The starting design is an antibody Fv modelled against a WYL domain-containing protein from Ohtaekwangia, with its loops lying along a target helix and reaching a nearby strand. Every structure and outcome described here is computed, so nothing said about binding has been measured.

Target: MMTFHEKLSILNIMKEARQSIELTYNKRQVVQKCQIVQVINNEYIIIRQRKSFFSNVRAFLSIDAVDDIKID

Starting design: VH: EVQLVQSGAEVKKPGESLNISCKASGYNFKKYSIAWVRQLPGKGLEWMGIIYPGLSITRYSPSFQGQVTISADKSISTAYLQWRSLKASDSAVYYCARRSIKRFYFQLWGRGTLVTVSS VL: QSVLTQPPSVSGAPGQRVTISCAGSSSNIGGYGAFYWYQQLPGTAPKLLIYGDNKRPSGVPDRFSGSKSGTSASLAITGLQAEDEADYYCQSTESPYSGISVFGTGTKVTVL

Predicted starting complex, target first:
């Protein structure tokens, strides 16, 4: 299981790479095909997730609540 | 089966260029990272930098930024450590080591490449 | 800049216990991640000995144990044996933002 600091390091790398990832969030929520837009105060992330060809959704998530990160 | 095979020992002169290699086998090269570690004669281990081939990201220790180039060729599962111009102080053993993205320790190591730069 | 400081050497008689300290500077190193330990036998590549502060990989005897306190870590070797004569390195990360790893200064263990 990743420590908080390991999660933070991985998320910063995914942001830099502009890598599409999948997050498991709050134990059960699967956030598919998202990219990290910003890391805020080393506590939160802003992600972007494409919902349709013309639509992107941004979300504000607590890093502590990220349970797993998978690289697409 | 799962291994890192490093290129052979090198004897060079100051000012010469050098490219040493670390060939990975037995695993998905793009799903892991490769770090380079220097060990000066009689001295400790120094983390030089790391490459994430599947992400096209390279990170360097501040002490090695601008001193060497770390690269990889995904088609042949090989990482490289390169010098533009060697110095006598570059004489050392250089190890490559594998890390997964989710773990911060190195369980798989190459056997090392001895580089001797004669003055 | 960031340093994990270890004693240059420690020694013990066969069967004794030795400990190796690994001290990180403040919150910049050793405070962000777990500690990892490596054994390097003469003329060989390093081998992972302890991960996640205190866990042993398969094949590492239980006489090797690790612990962490704040920004510092310790490796203990009990029942010291001649084959334990080697160099030992701790490792942690400099910062969770950079992903930069740092090895300790290294400790030579001598078996008397």
């Amino acid at each position: 299981m990743m420590t908080f600091h390991e999660k933070l390091s991985i998320l910063n790398i995914m942001k830099e790479a502009r890598q599409s990832i999948e997050l498991t969030y709050n134990k059960r929520q699967v956030v598919q095909k998202c990219q990290i837009v910003q890391v805020i105060n080393n506590e939160y992330i802003i992600i972007r997730q494409r919902k349709s060809f013309f639509s992107n959704v941004r979300a504000f998530l607590s890093i502590d609540a990220v349970d797993d990160i998978k690289i697409d | 089966e799962v291994q890192l095979v490093q290129s052979g020992a090198e004897v060079k002169k100051p000012g010469e260029s050098l490219n040493i290699s670390c060939k990975a086998s037995g695993y998905n090269f793009k799903k892991y990272s490769i770090a380079w570690v220097r060990q000066l004669p009689g001295k400790g281990l120094e983390w030089m930098g790391i490459i994430y081939p599947g992400l096209s990201i390279t990170r360097y220790s501040p002490s090695f930024q601008g001193q060497v180039t770390i690269s990889a060729d995904k088609s042949i599962s090989t990482a490289y450590l390169q010098w533009r111009s060697l110095k006598a102080s570059d004489s050392a053993v250089y190890y490559c080591a594998r890390r997964s993205i989710k773990r911060f320790y190195f369980q798989l190591w190459g056997r090392g490449t001895l580089v001797t730069v004669s003055s | 800049q960031s340093v994990l400081t270890q004693p240059p050497s420690v020694s013990g008689a066969p069967g004794q216990r030795v400990t190796i300290s690994c001290a990180g500077s403040s919150s910049n190193i050793g405070g962000y991640g777990a500690f990892y330990w490596y054994q390097q036998l003469p003329g060989t590549a390093p081998k992972l000995l302890i991960y996640g502060d205190n866990k042993r990989p398969s094949g590492v005897p239980d006489r090797f144990s690790g612990s962490k306190s704040g920004t510092s870590a310790s490796l203990a070797i009990t029942g010291l044996q001649a084959e334990d004569e080697a160099d030992y390195y701790c490792q942690s990360t400099e910062s969770p933002y950079s992903g930069i790893s740092v090895f300790g200064t290294g400790t030579k263990v001598t078996v008397l």

Binder residues carry HC (heavy chain) or LC (light chain) and are numbered sequentially along each chain; unprefixed residues are the target's. HC Y52, HC L55 and HC I57 cover the helix around I13 and A17, while HC R59 pairs with E16. HC I101 and HC K102 reach the strand, and HC F104 and the light chain meet the helix near H5 and E6.

## Mutant 1

HC L55 rests against A17 and Q19, and LC Y97 grazes N42. What do HC L55A and LC Y97T do?

This mutant is inferior by the score to the parent sequence, the best design so far. It cannot be placed reliably on the target; alanine may be too short to preserve leucine's packing.

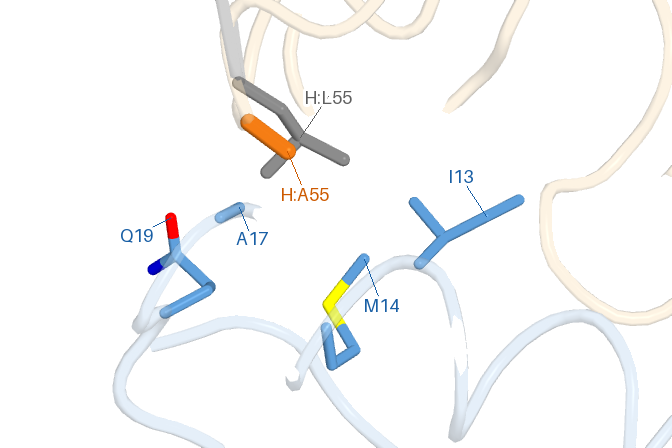
HC L55A beside I13, M14, A17 and Q19, with the old side chain gray, the new one orange and target residues blue. The close-ups each come from a single predicted structure, whose polar contacts are dashed; a bond that most other predictions lack is treated as absent in the text.

## Mutant 2

HC R59 forms a salt bridge with E16, and LC G31 brushes H5. How do HC R59H and LC G31L fare?

They leave the score about level. Histidine hydrogen-bonds to E16, leucine makes no lasting contact, and HC R103 gains a salt bridge with E6. The new bonds may offset the lost bridge.

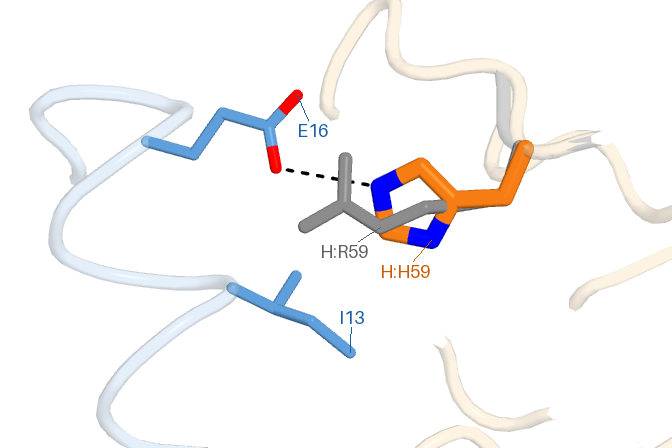
HC R59H near I13 and E16.

## Mutant 3

HC S56 has no stable contact, while LC Y32 lies against H5 and hydrogen-bonds to it through the backbone. What follows from HC S56G and LC Y32I?

The mutant roughly ties with the parent sequence. Isoleucine keeps the packing without the hydrogen bond, suggesting that neither bond nor ring is essential.

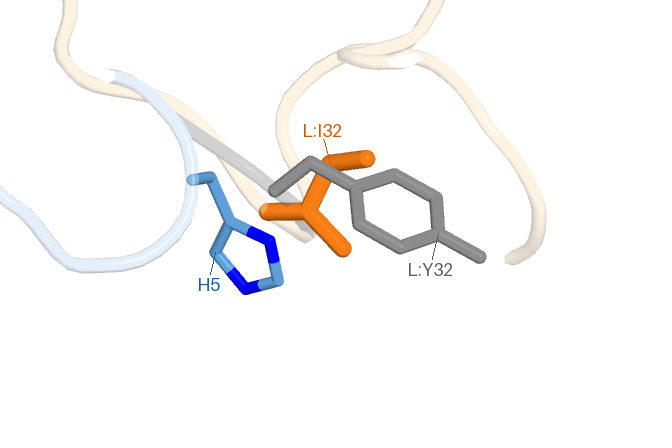
LC Y32I beside H5.

## Mutant 4

HC F104 leans on E6 and S9, and LC G31 skims H5. Do HC F104V and LC G31D matter?

By the score, hardly. Valine retains only E6, and aspartate finds no steady partner. E6 loses its hydrogen bond with LC Y36 but gains a salt bridge with HC R103, perhaps an even trade.

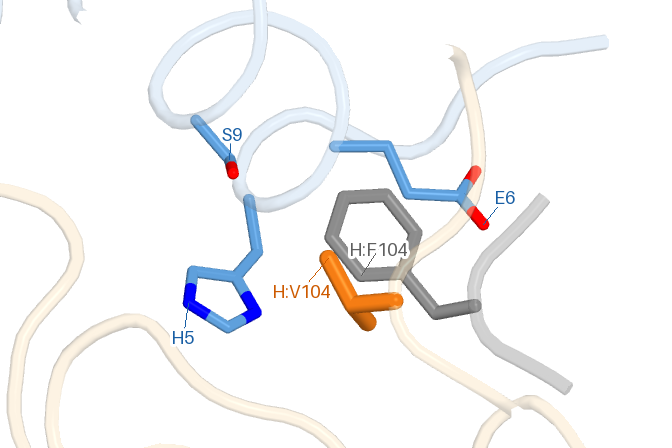
HC F104V near H5, E6 and S9.

## Mutant 5

HC I57 nestles against I13, E16 and A17, and LC Y32 contacts H5. What happens with HC I57K and LC Y32L?

The result is inferior by the score, with no dependable binding geometry. Since LC position 32 tolerates other aliphatic residues, the likelier cause is lysine's charge on a largely nonpolar patch.

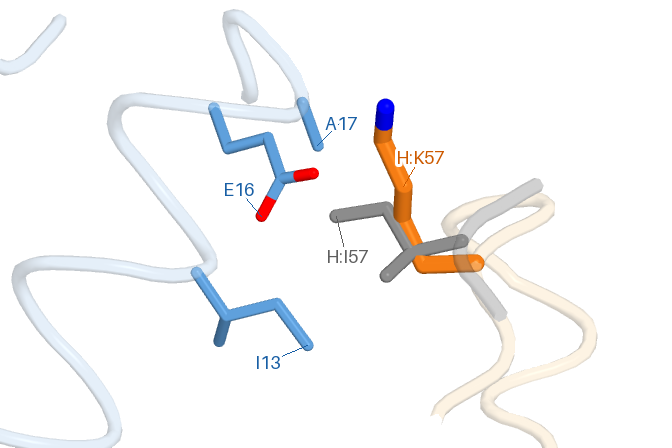
HC I57K beside I13, E16 and A17.

## Mutant 6

HC K102 touches I10, pairs with D68 and hydrogen-bonds to the I69 backbone; LC Y32 sits on H5. How do HC K102R and LC Y32G compare?

They score about the same as the parent sequence. Arginine loses I10 but keeps both polar links, which may be what counts. Glycine gives up H5 and makes a backbone hydrogen bond to T3.

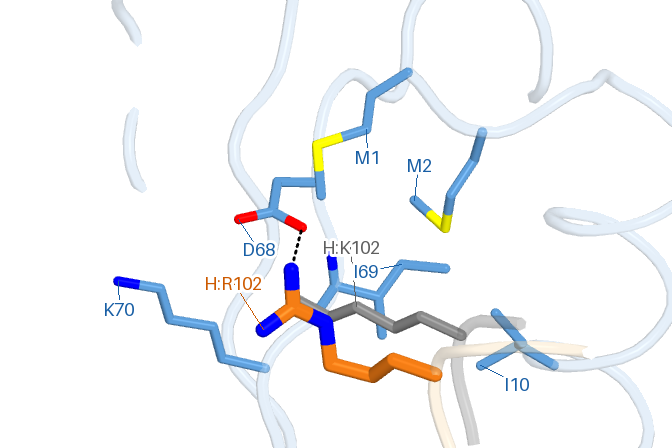
HC K102R near I10, D68 and I69.

## Mutant 7

HC I57 covers I13, E16 and A17, and HC R59 bridges to E16. What if HC I57R and HC R59L relocate the positive charge?

By the score, this arrangement is inferior, and its placement is uncertain. Nonpolar packing and the salt bridge may both suffer, but the replacements cannot be judged separately.

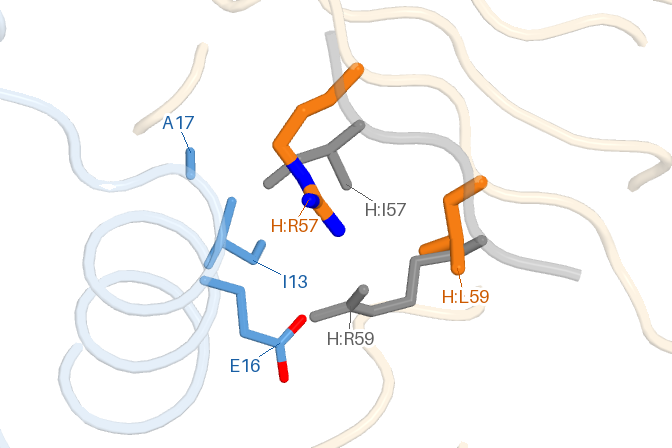
HC I57R and HC R59L near I13, E16 and A17.

## Mutant 8

LC Y32 contacts H5, while LC Y97 only just reaches N42. What comes of LC Y32M and LC Y97F?

The score scarcely moves. Methionine preserves the packing and backbone hydrogen bond with H5, and phenylalanine settles against N42. Neither tyrosine hydroxyl seems necessary.

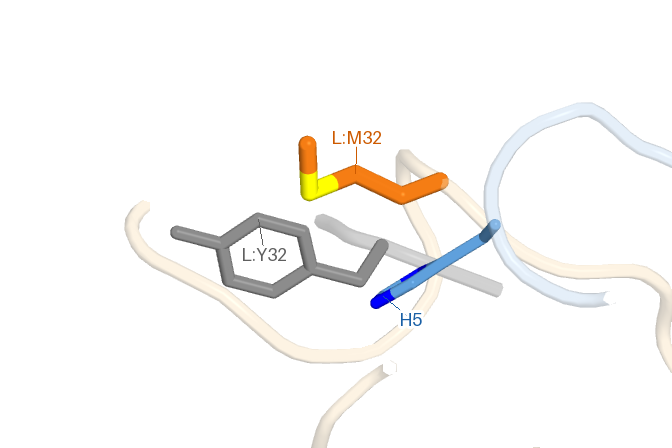
LC Y32M beside H5.

## Mutant 9

HC I101 touches I71; LC P96 rests on H5 and L8 and shares a backbone hydrogen bond with S9. What is the effect of HC I101W and LC P96S?

The score is essentially unchanged. Tryptophan spreads across I10, M14, I69, K70 and I71, and HC F104 gains I10, but serine loses proline's contacts. Gains and losses may cancel.

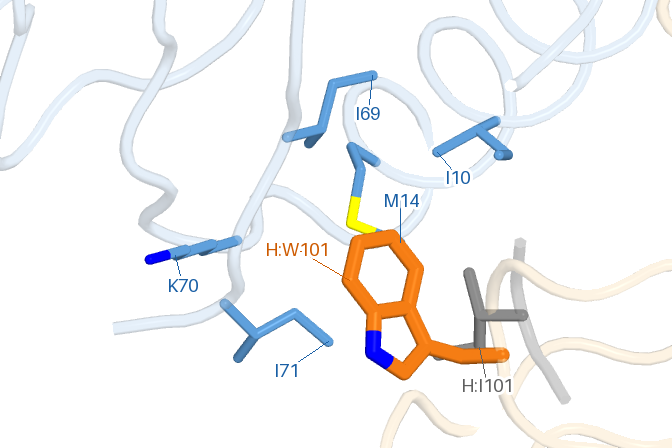
HC I101W among I10, M14, I69, K70 and I71.

## Mutant 10

LC Y32 lies on H5, and LC Y97 grazes N42. What happens when LC Y32G and LC Y97S remove both rings?

This mutant is superior by the score and becomes the parent sequence. Glycine lightly touches T3 and H5, and serine S9 and N12, which does not explain the gain. Less bulk may help the light chain settle.

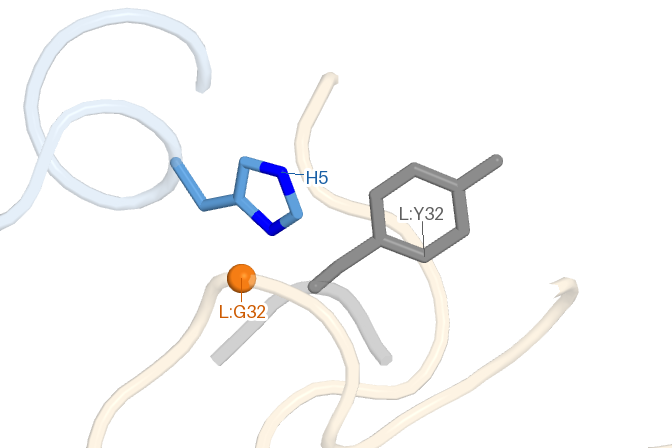
LC Y32G beside H5.

## Mutant 11

HC F104 meets E6 and S9, while LC A34 brushes T3. Where do HC F104L and LC A34D lead?

The pair is superior by the score, and both are carried forward. Leucine contacts H5 and E6, aspartate fits against T3 and H5 and hydrogen-bonds to both, and HC R59 gains I13. These additions plausibly outweigh the hydrogen bonds lost from LC Y36 to E6 and LC P96 to S9.

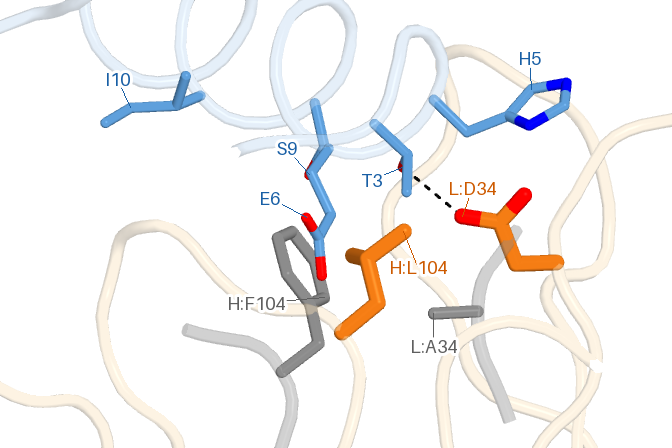
HC F104L and LC A34D near T3, H5, E6 and S9.

## Mutant 12

HC K102 now touches M2 while bonding to D68 and I69; HC R103 bonds to the M1 backbone and pairs with E6. What do HC K102V and HC R103D bring?

The mutant is far inferior by the score, and no trustworthy pose emerges. Neither replacement can keep its salt bridge, and aspartate probably repels E6.

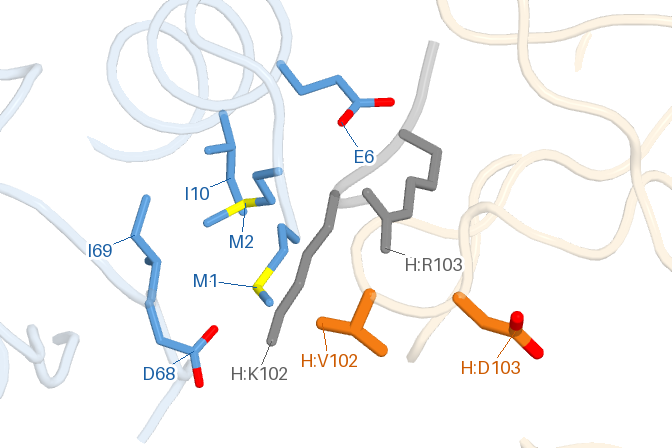
HC K102V and HC R103D, laid onto the parent sequence's pose, near M1, M2, E6, D68 and I69.

## Mutant 13

HC K102 engages M2, D68 and I69, and LC G33 skims H5. How does HC K102V fare alongside LC G33A?

It is inferior by the score. Valine merely rests on I69, while alanine still skims H5. LC D34 loses H5, although LC P96 gains L8. Losing lysine's polar bonds is a likely cost, but alanine may also disturb its loop.

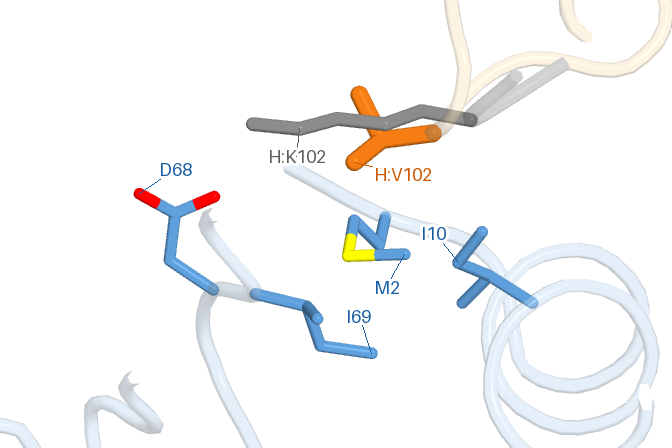
HC K102V near M2, I10, D68 and I69.

## Mutant 14

LC D34 hydrogen-bonds to T3 and H5, and LC S97 faintly contacts L8, N12 and N42. What about LC D34S with LC S97Y?

Together they prove inferior by the score. Serine only grazes T3, and tyrosine N12 and I13; HC R59 loses I13 while LC P96 gains L8. The missing aspartate bonds, the restored bulk or both could be responsible.

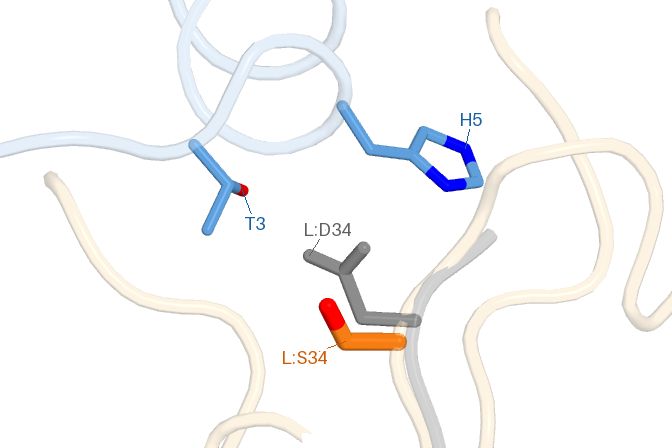
LC D34S beside T3 and H5.

## Mutant 15

HC R59 lies on I13 and pairs with E16, whereas HC Q107 has no persistent target contact. What results from HC R59K and HC Q107D?

Superior by the score, this mutant becomes the parent sequence. Lysine keeps both contacts, aspartate finds no target partner, and LC P96 gains L8. Such modest contact changes leave the reason unclear.

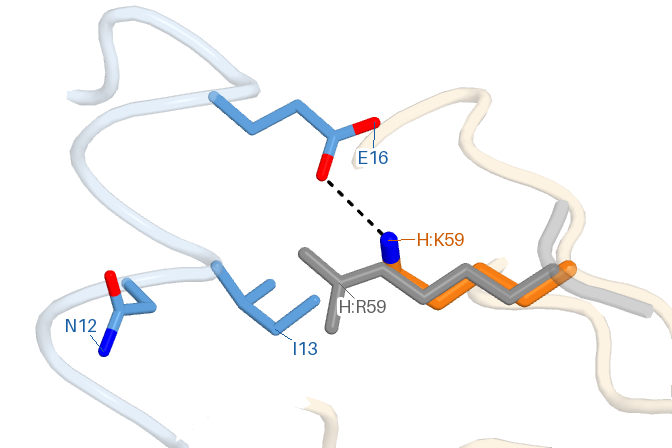
HC R59K near N12, I13 and E16.

## Mutant 16

HC K59 contacts I13 and E16, and LC G99 has no regular partner. How do HC K59R and LC G99N perform?

By the score they are inferior. Arginine keeps the E16 bridge but loses I13, while asparagine presses on S9 and hydrogen-bonds to its backbone. Contact with L8 passes from LC P96 to LC S97. Lysine may fit better, or the loop may need glycine's flexibility.

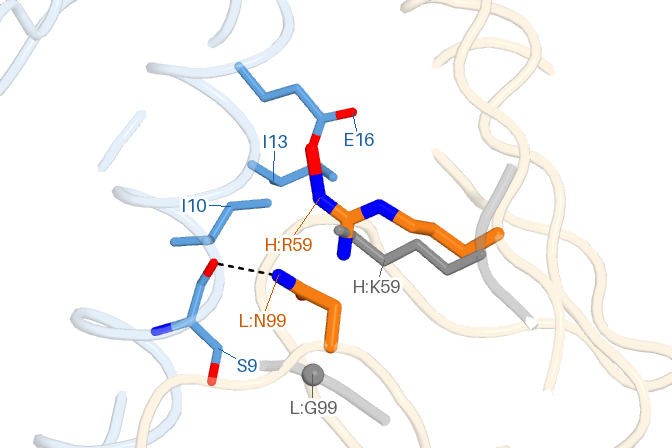
HC K59R and LC G99N near S9, I10, I13 and E16.

## What the target wants

The best design is mutant 15, carrying HC R59K, HC F104L, HC Q107D, LC Y32G, LC A34D and LC Y97S. It is far superior to the start by the score, and its interface is predicted with moderate confidence.

Final design: VH: EVQLVQSGAEVKKPGESLNISCKASGYNFKKYSIAWVRQLPGKGLEWMGIIYPGLSITKYSPSFQGQVTISADKSISTAYLQWRSLKASDSAVYYCARRSIKRLYFDLWGRGTLVTVSS VL: QSVLTQPPSVSGAPGQRVTISCAGSSSNIGGGGDFYWYQQLPGTAPKLLIYGDNKRPSGVPDRFSGSKSGTSASLAITGLQAEDEADYYCQSTESPSSGISVFGTGTKVTVL

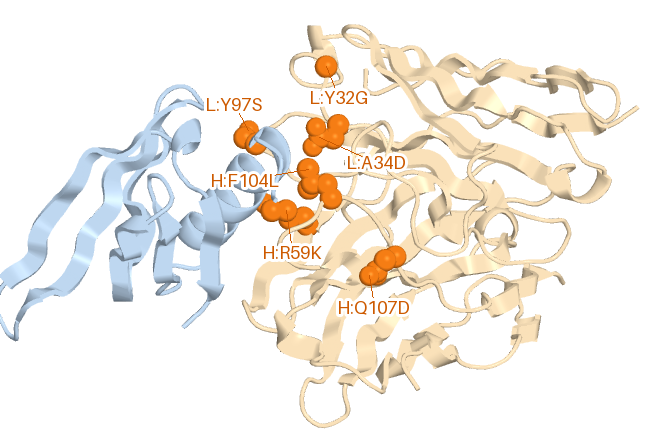
The final complex, with the target pale blue, the binder pale orange and side chains that differ from the start as orange spheres.

The predictions favor hydrophobic cover for the helix around I13 and A17, supplied by HC Y52, HC L55 and HC I57. They also favor positive charges facing the target's acidic residues: HC K59 at E16, lysine or arginine at HC position 102 for D68 and the I69 backbone, and HC R103 at E6. Nonpolar HC I101 covers I71.

Near the start of the helix, the favored combination has HC L104 against H5 and E6, LC P96 against H5 and L8, a hydrogen-bonding LC D34 at T3 despite its closeness to negatively charged E6, and small residues at LC positions 32 and 97.

Because replacements come in pairs, these individual roles remain inferences. The predictions argue against shortening HC L55, putting positive charge at HC position 57 and, above all, replacing both positive charges at HC positions 102 and 103. Extra contacts alone do not ensure better predicted binding.